Engineer: The target is a Bacillota protein with a cobalamin adenosyltransferase-like domain, and the binder is a nanobody.

Target: MRFITETELRDLYKAEPFTAYTLEPRTKLTPEARQFLVDRGIKLAEAQDSKSKSTGNGNGKSGTEQESWNVLRLRRRMESLESLFLMVGANLLSGGSTVLAEEVFALGRCFSEVKKTAWEQTSPVNLQFQDWSEAEMKNCSTYLGKHFDITEFHVRTENGAAIASLNHLRATLRELESAVLEAYWDKEFNVCSRQDLIEKINLIMNILCVMIWKCLGGQQCKT

Starting binder: QVQLQESGGGLVQPGGSLRLSCAASGLIESIAYMGWFRQAPGKEREFVAMIRWGGSSTDYADSVKGRFTISRDNGKNTVYLQMDSLKPEDTAVYYCAALILEFVPGEGFVAYVSWGQGTQVTVSS

This is the structural model for those sequences.
Amino acid sequence: MRFITETELRDLYKAEPFTAYTLEPRTKLTPEARQFLVDRGIKLAEAQDSKSKSTGNGNGKSGTEQESWNVLRLRRRMESLESLFLMVGANLLSGGSTVLAEEVFALGRCFSEVKKTAWEQTSPVNLQFQDWSEAEMKNCSTYLGKHFDITEFHVRTENGAAIASLNHLRATLRELESAVLEAYWDKEFNVCSRQDLIEKINLIMNILCVMIWKCLGGQQCKT
Amino acid sequence: QVQLQESGGGLVQPGGSLRLSCAASGLIESIAYMGWFRQAPGKEREFVAMIRWGGSSTDYADSVKGRFTISRDNGKNTVYLQMDSLKPEDTAVYYCAALILEFVPGEGFVAYVSWGQGTQVTVSS
């Protein structure tokens, strides 16, 4: 039984970057070596004979080197967006918008659950925001409108600072949606393999649109 | 859709006055704010004034504060810009703008700005 160390993997990676590592028979990874692969989004596979039964069970998601980098980029963007929720909430508190700040912190916790399920490769749980169900979230804004376009005019209104901050979150979530498509595009079937993440991202974006709408003096569909 | 029609532009001498009008039609219940922007030749469009549609809250660009007054005719869905003490630097195309809040079945919440065609104001001696 031979153990593959982090140092060995790091040296191999420096020589020629790889997106998958095949573990030979009678070898095991040290904990640090396993963490190295996880940190870089590198797929672990066990060496197998020419028969394909074990390949389907042991490989997880297959990808090119580009797909591995896209997953890493997605993870970094999710970390950044989590931080942005905290920054917006803090700015709202500083500006005296305490109720709205608490709503942003709660929505940030919803996003953290989506991030957790993406990183652990599990199914997302149903989101709950205050007393809203997912069905109610969908009913209030089934689609993002082609004309949901926040401009200087909107930011000059009475709640303009809050509107700008919420719109930054909304726009960043929209960019994240594209990153999910990029990381999890199934070329064989021409679909996203993590459409479940996209649905949760869209629910969070819908809540942000309702919050902006309220800041502009609009009536919510659920009051 | 909201449609906006400006009127009242023209040529005026420095120190003179003009009153611009903007009539709103169509889905006017979707209007949250009305305002005026202007664009001088070779410059970017800039904010002039705004008024809350269901109230009297107003705001002005510093360059026009004290000289321009925005008002609304509650019965006629019309916004006015009274421009006094006009200066040559006020020469621009003035655009009426409406901040629209809408819920569109199949589209969701929609927030955008609807623009008029603009009216020319020229201040020259």

Where do they meet?

Analyst: At target helices bearing Phe153, His154, Arg156, Trp213 and Leu216, and loops bearing His147, Phe148 and Glu158. Numbering is sequential rather than antibody-style; residues mentioned from 140 upward are the target's, and lower ones the binder's. All structures and binding effects here are computed, not measured. Each mutant is compared with the template, the best design so far.

Engineer: Gly106 in CDR3 grazes target Tyr143. Does G106A leave predicted binding unchanged?

Analyst: Yes, essentially. Alanine only brushes Thr142 and Tyr143, so its methyl probably adds little. The template stays.

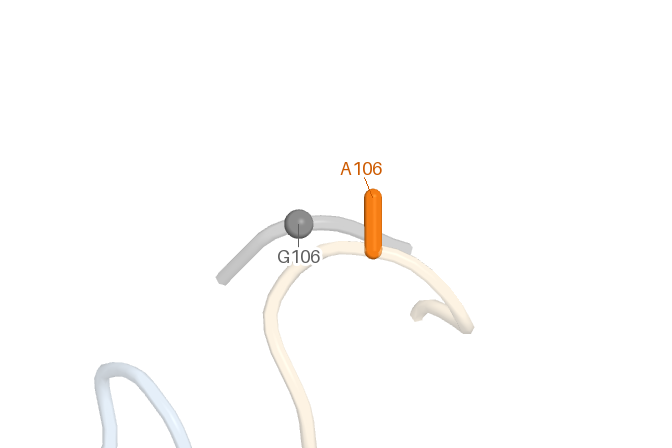
G106A with the old binder laid onto the new pose, old side chain gray and new orange; target residues, blue in close-ups, are too distant to appear. Here and below, any dashes link polar atoms that lie close in one sampled model; the text counts only contacts that most of the models share.

Engineer: Arg52 in CDR2 forms a salt bridge with target Glu158, while Tyr112 in CDR3 skims His147, Asp149 and His154. True or false: R52N with Y112H would outperform the template.

Analyst: False, a predicted tie, so neither is kept. Asn52 loses the bridge, and His112 skims only the histidines. One mutation could be masking the other.

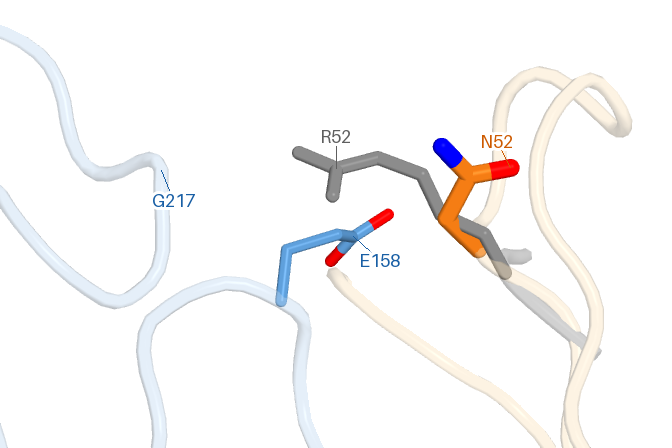
R52N with target Glu158 and Gly217.

Engineer: Phe109 in CDR3 rests against target Ser141, Phe148, Val210 and Trp213. Up, down or flat for F109L?

Analyst: Up, in the prediction. Leucine keeps the three hydrophobic partners and gains a backbone hydrogen bond with Cys140, while binder Tyr33 settles against Glu158. A smaller side chain may let the loop sit closer. This becomes the template.

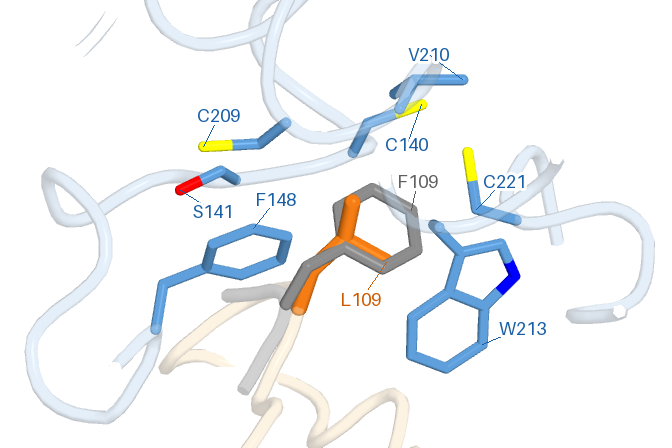
F109L with target Cys140, Phe148, Val210 and Trp213.

Engineer: Arg52 pairs with Glu158. Ala111 in CDR3 touches target Phe148 and makes backbone hydrogen bonds with His147 and Asp149. Are R52K and A111I likely to reinforce the interaction?

Analyst: Yes, that is the prediction, and both carry forward. Lysine keeps the salt bridge, though Tyr33 loses Glu158. Isoleucine retains alanine's contacts and also reaches His154, Trp213 and Leu216. Filling that largely hydrophobic space is a plausible cause, but neither mutation is isolated.

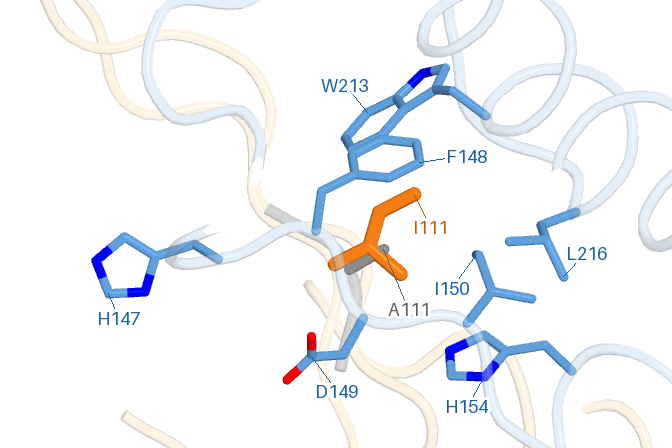
A111I with target Phe148, His154, Trp213 and Leu216.

Engineer: Gly35 in CDR1 lies just within reach of target Phe153, and Gly108 in CDR3 grazes Cys140, Ser141 and Thr142. Do G35Y and G108R leave binding unchanged?

Analyst: No, predicted binding falls sharply. Tyr35 meets Phe153 and Arg156, hydrogen-bonding to the former's backbone, and Arg108 meets Tyr143. But binder Tyr33 and Met50 lose Phe153, and Met50 loses Arg156. The tyrosine may crowd out its neighbors, though either mutation could be responsible.

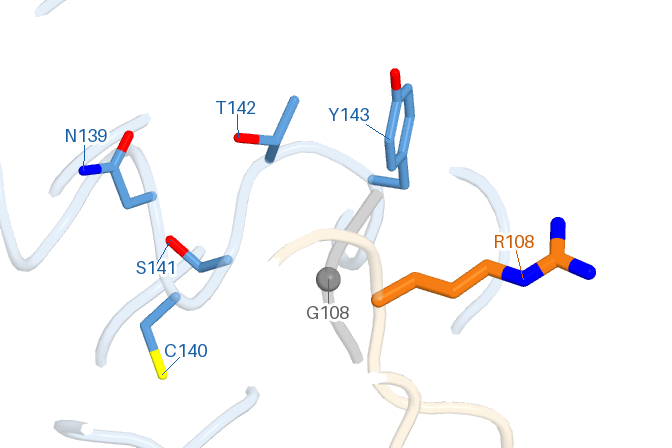
G108R with target Asn139 through Tyr143.

Engineer: Take Gly35 again, with its faint touch on Phe153. True or false: G35P would outperform the template.

Analyst: False, it is predicted to do far worse. Proline makes no stable target contact, binder Tyr33 and Ala97 lose Phe153, and Leu99 loses Leu216. This position probably needs glycine's small size or backbone freedom.

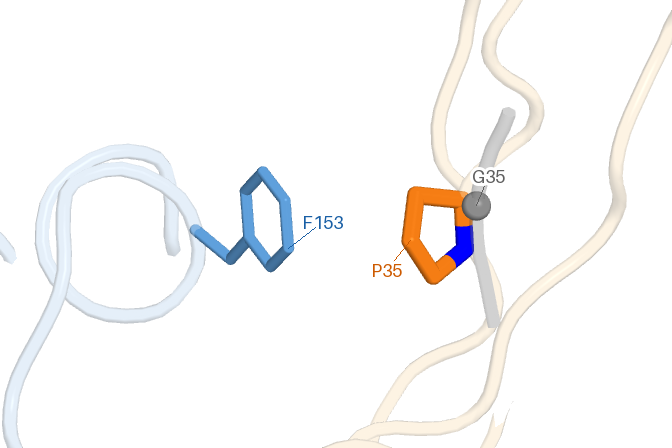
G35P with target Phe153.

Engineer: Met34 in CDR1 grazes Phe153, and Leu99 in CDR3 nestles against Phe153, His154 and Leu216. Up, down or flat for M34V with L99N?

Analyst: Down, as modelled. Val34 remains marginal. Asn99 keeps Phe153 and hydrogen-bonds to His154 but loses Leu216. Lost hydrophobic packing is a possible cause, though this pair cannot establish it.

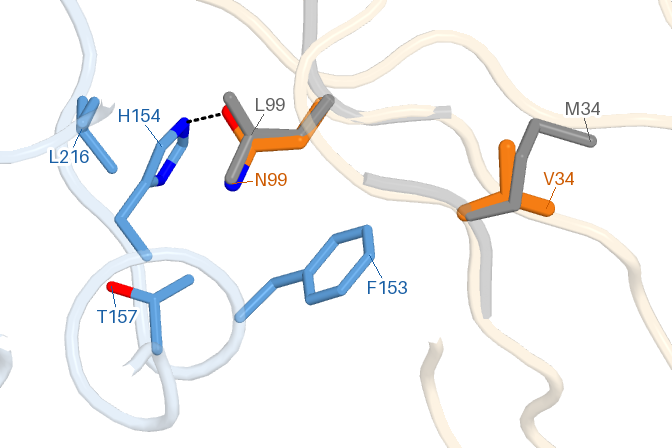
L99N and M34V with target Phe153, His154, Thr157 and Leu216.

Engineer: Leu101 in CDR3 lies against target Trp213 and Leu216, and Met34 hardly reaches Phe153. Are M34R and L101I likely to reinforce binding?

Analyst: No, they are expected to undermine it severely. Ile101 trades Trp213 for Gly217, while Arg34 stays marginal. Isoleucine's earlier branch may fit poorly, or arginine may disrupt the nanobody's core, where this position usually points.

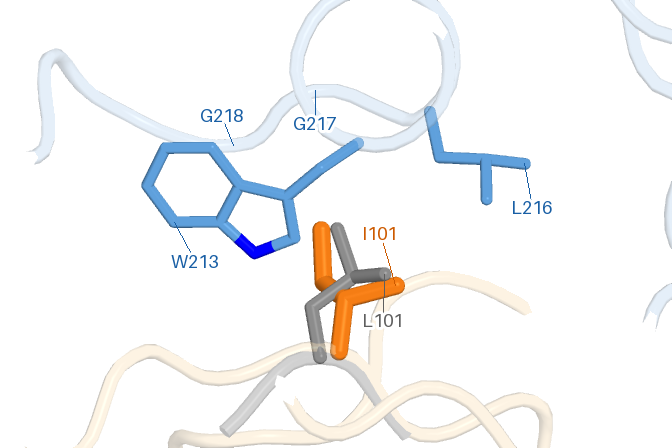
L101I with target Trp213, Leu216, Gly217 and Gly218.

Engineer: Back to Leu99, among Phe153, His154 and Leu216. Does L99K leave binding unchanged?

Analyst: No, predicted binding drops steeply. The mutant has no reliable bound arrangement, so its contacts are unknown. Burying a charge in such nonpolar surroundings is probably costly.

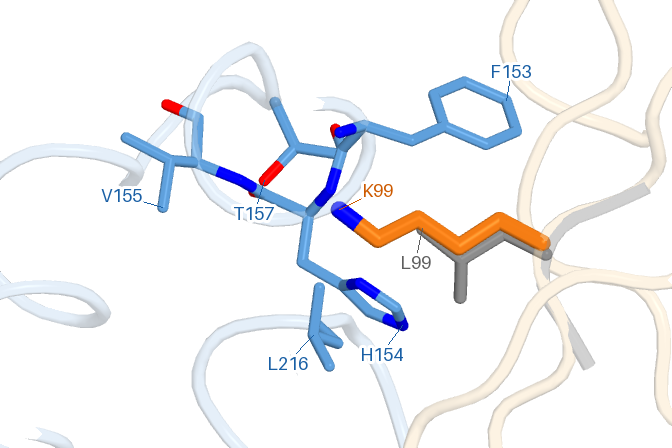
L99K laid onto the template's pose, with target Phe153, His154 and Leu216.

Engineer: Lys52 holds the salt bridge to Glu158. True or false: K52N would outperform the template.

Analyst: False, it is predicted to underperform. The shorter, neutral asparagine scarcely reaches Glu158, suggesting the charge pair helps here. The earlier tie with Asn52 involved Y112H and a different template, so the bridge's value may depend on context.

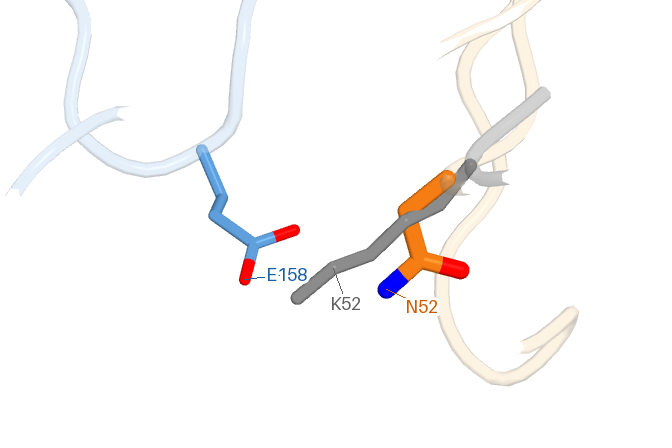
K52N with target Glu158.

Engineer: Ser57 in CDR2 now only brushes Glu158. Up, down or flat for S57R?

Analyst: Flat, by prediction, so serine stays. Arginine leans on Glu158 and forms a salt bridge, which may add little when Lys52 already pairs with that charge.

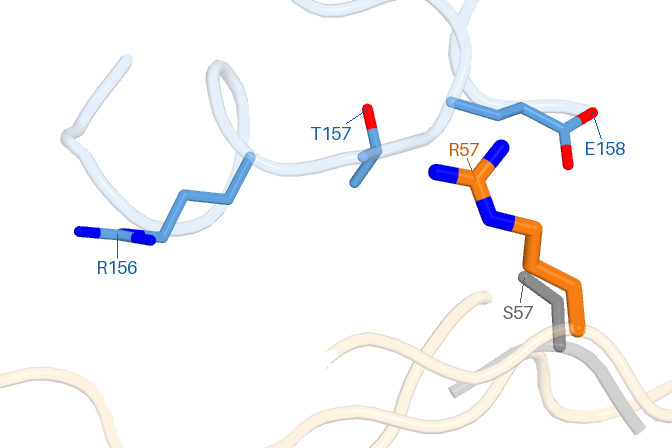
S57R with target Arg156, Thr157 and Glu158.

Engineer: Leu99 contacts Phe153, His154 and Leu216. Is L99N alone likely to reinforce binding?

Analyst: No, it is predicted to weaken it, even without M34V. Asparagine again gains a hydrogen bond to His154 and loses Leu216, while binder Tyr33 loses Phe153. Together with the lysine result, this suggests the position needs a hydrophobic side chain.

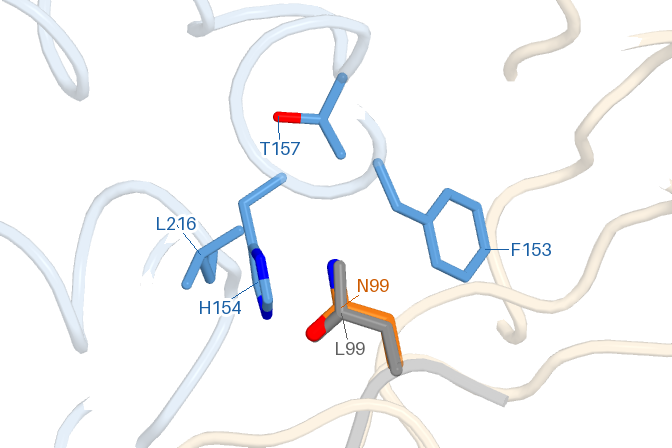
L99N with target Phe153, His154, Thr157 and Leu216.

Engineer: Leu101 and Ile111 share target Trp213 and Leu216. Ile111 also touches Phe148 and His154, with backbone bonds to His147 and Asp149. Do L101F and I111R leave binding unchanged?

Analyst: No, predicted binding is far worse, and no dependable pose emerges. Extra bulk, a buried charge or both could spoil this hydrophobic patch.

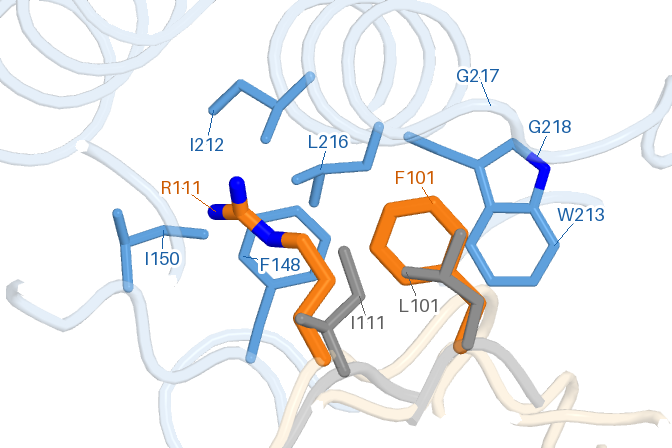
I111R and L101F laid onto the template's pose, with target Phe148, Trp213 and Leu216.

Engineer: Ser57 again, at the fringe of Glu158. True or false: S57H would outperform the template.

Analyst: False, the two are predicted to be about level. Histidine rests on Glu158, and binder Glu107 gains a backbone bond with Tyr143. The position seems tolerant, and serine remains.

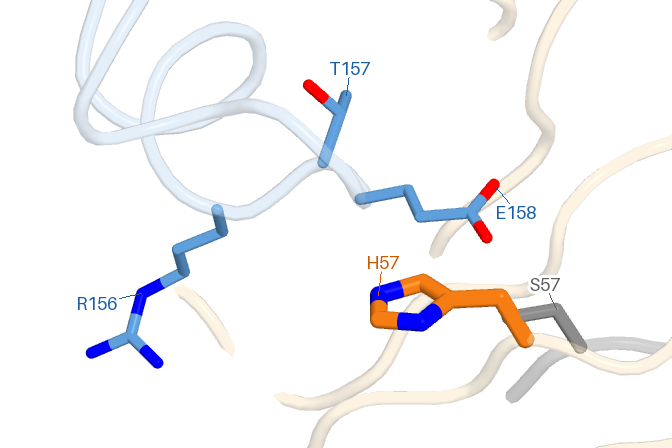
S57H with target Arg156, Thr157 and Glu158.

Engineer: Tyr33 in CDR1 covers target Phe153 and Thr157, and Val110 in CDR3 touches His147. Up, down or flat for Y33R with V110N?

Analyst: Down, in the prediction. Arg33 keeps Thr157 and hydrogen-bonds to the backbone of Phe153, His154 and Arg156, while Asn110 bonds to Lys146's backbone. However, binder Met50 loses Arg156 and Thr157, and Ala97 loses Phe153. The new bonds may not repay the lost packing, though neither mutation can be singled out.

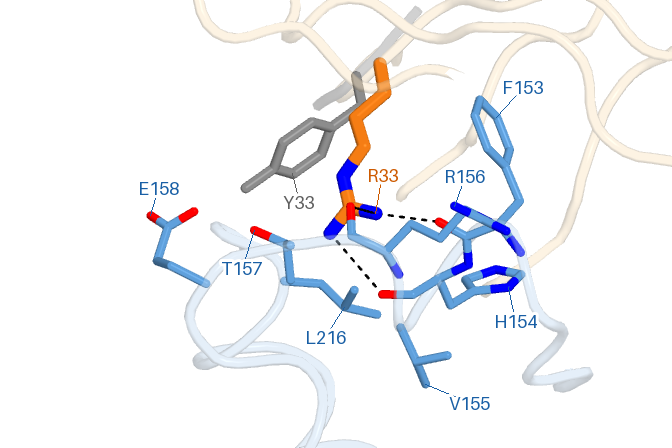
Y33R with target Phe153 through Glu158, and Leu216.

Engineer: Val110 sits against His147. Is V110R likely to reinforce binding?

Analyst: Yes, it is predicted to, and it is kept. Arginine rests on the same His147, so the contacts do not explain the gain.

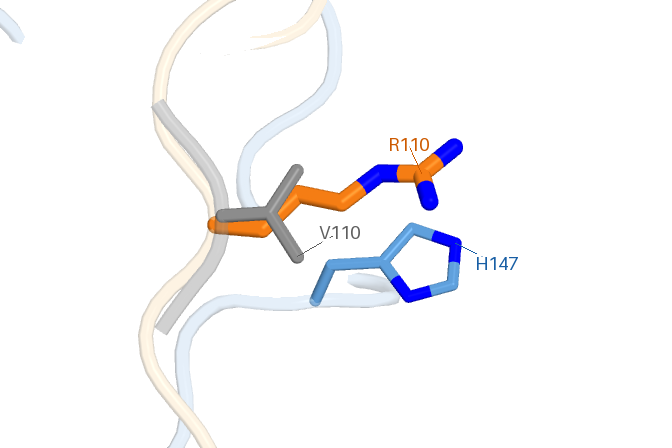
V110R with target His147.

Engineer: Which design comes out best, and what does this target want?

Analyst: The one carrying R52K, F109L, V110R and A111I, predicted to bind far better than the start, with a confidently modelled interface.

Final binder: QVQLQESGGGLVQPGGSLRLSCAASGLIESIAYMGWFRQAPGKEREFVAMIKWGGSSTDYADSVKGRFTISRDNGKNTVYLQMDSLKPEDTAVYYCAALILEFVPGEGLRIYVSWGQGTQVTVSS

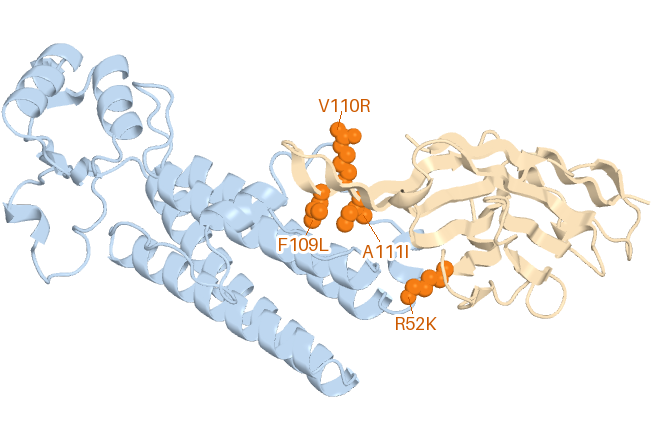
The whole final complex, target pale blue and binder pale orange, with side chains that differ from the start as orange spheres.

Analyst: The predictions favor hydrophobic packing around two target features. Phe153 is surrounded by binder Tyr33, Phe37, Met50, Ala97, Leu99 and Val113, with glycine preferred at 35. The Trp213 and Leu216 patch takes aliphatic side chains: leucine at 99, 101 and 109, and isoleucine at 111. The backbone at 109 and 111 also hydrogen-bonds to the target's loops.

At the edges, they favor a positive charge at 52 facing Glu158 and arginine at 110 against His147, while the substitutions at 57 and 106 make little difference. They disfavor polar or charged residues at 99, proline or possibly bulk at 35, and trading established packing for extra hydrogen bonds. Mutants altering Tyr33 or Leu101, or putting a charge at 111, also fare poorly in the predictions, though each carries a second mutation.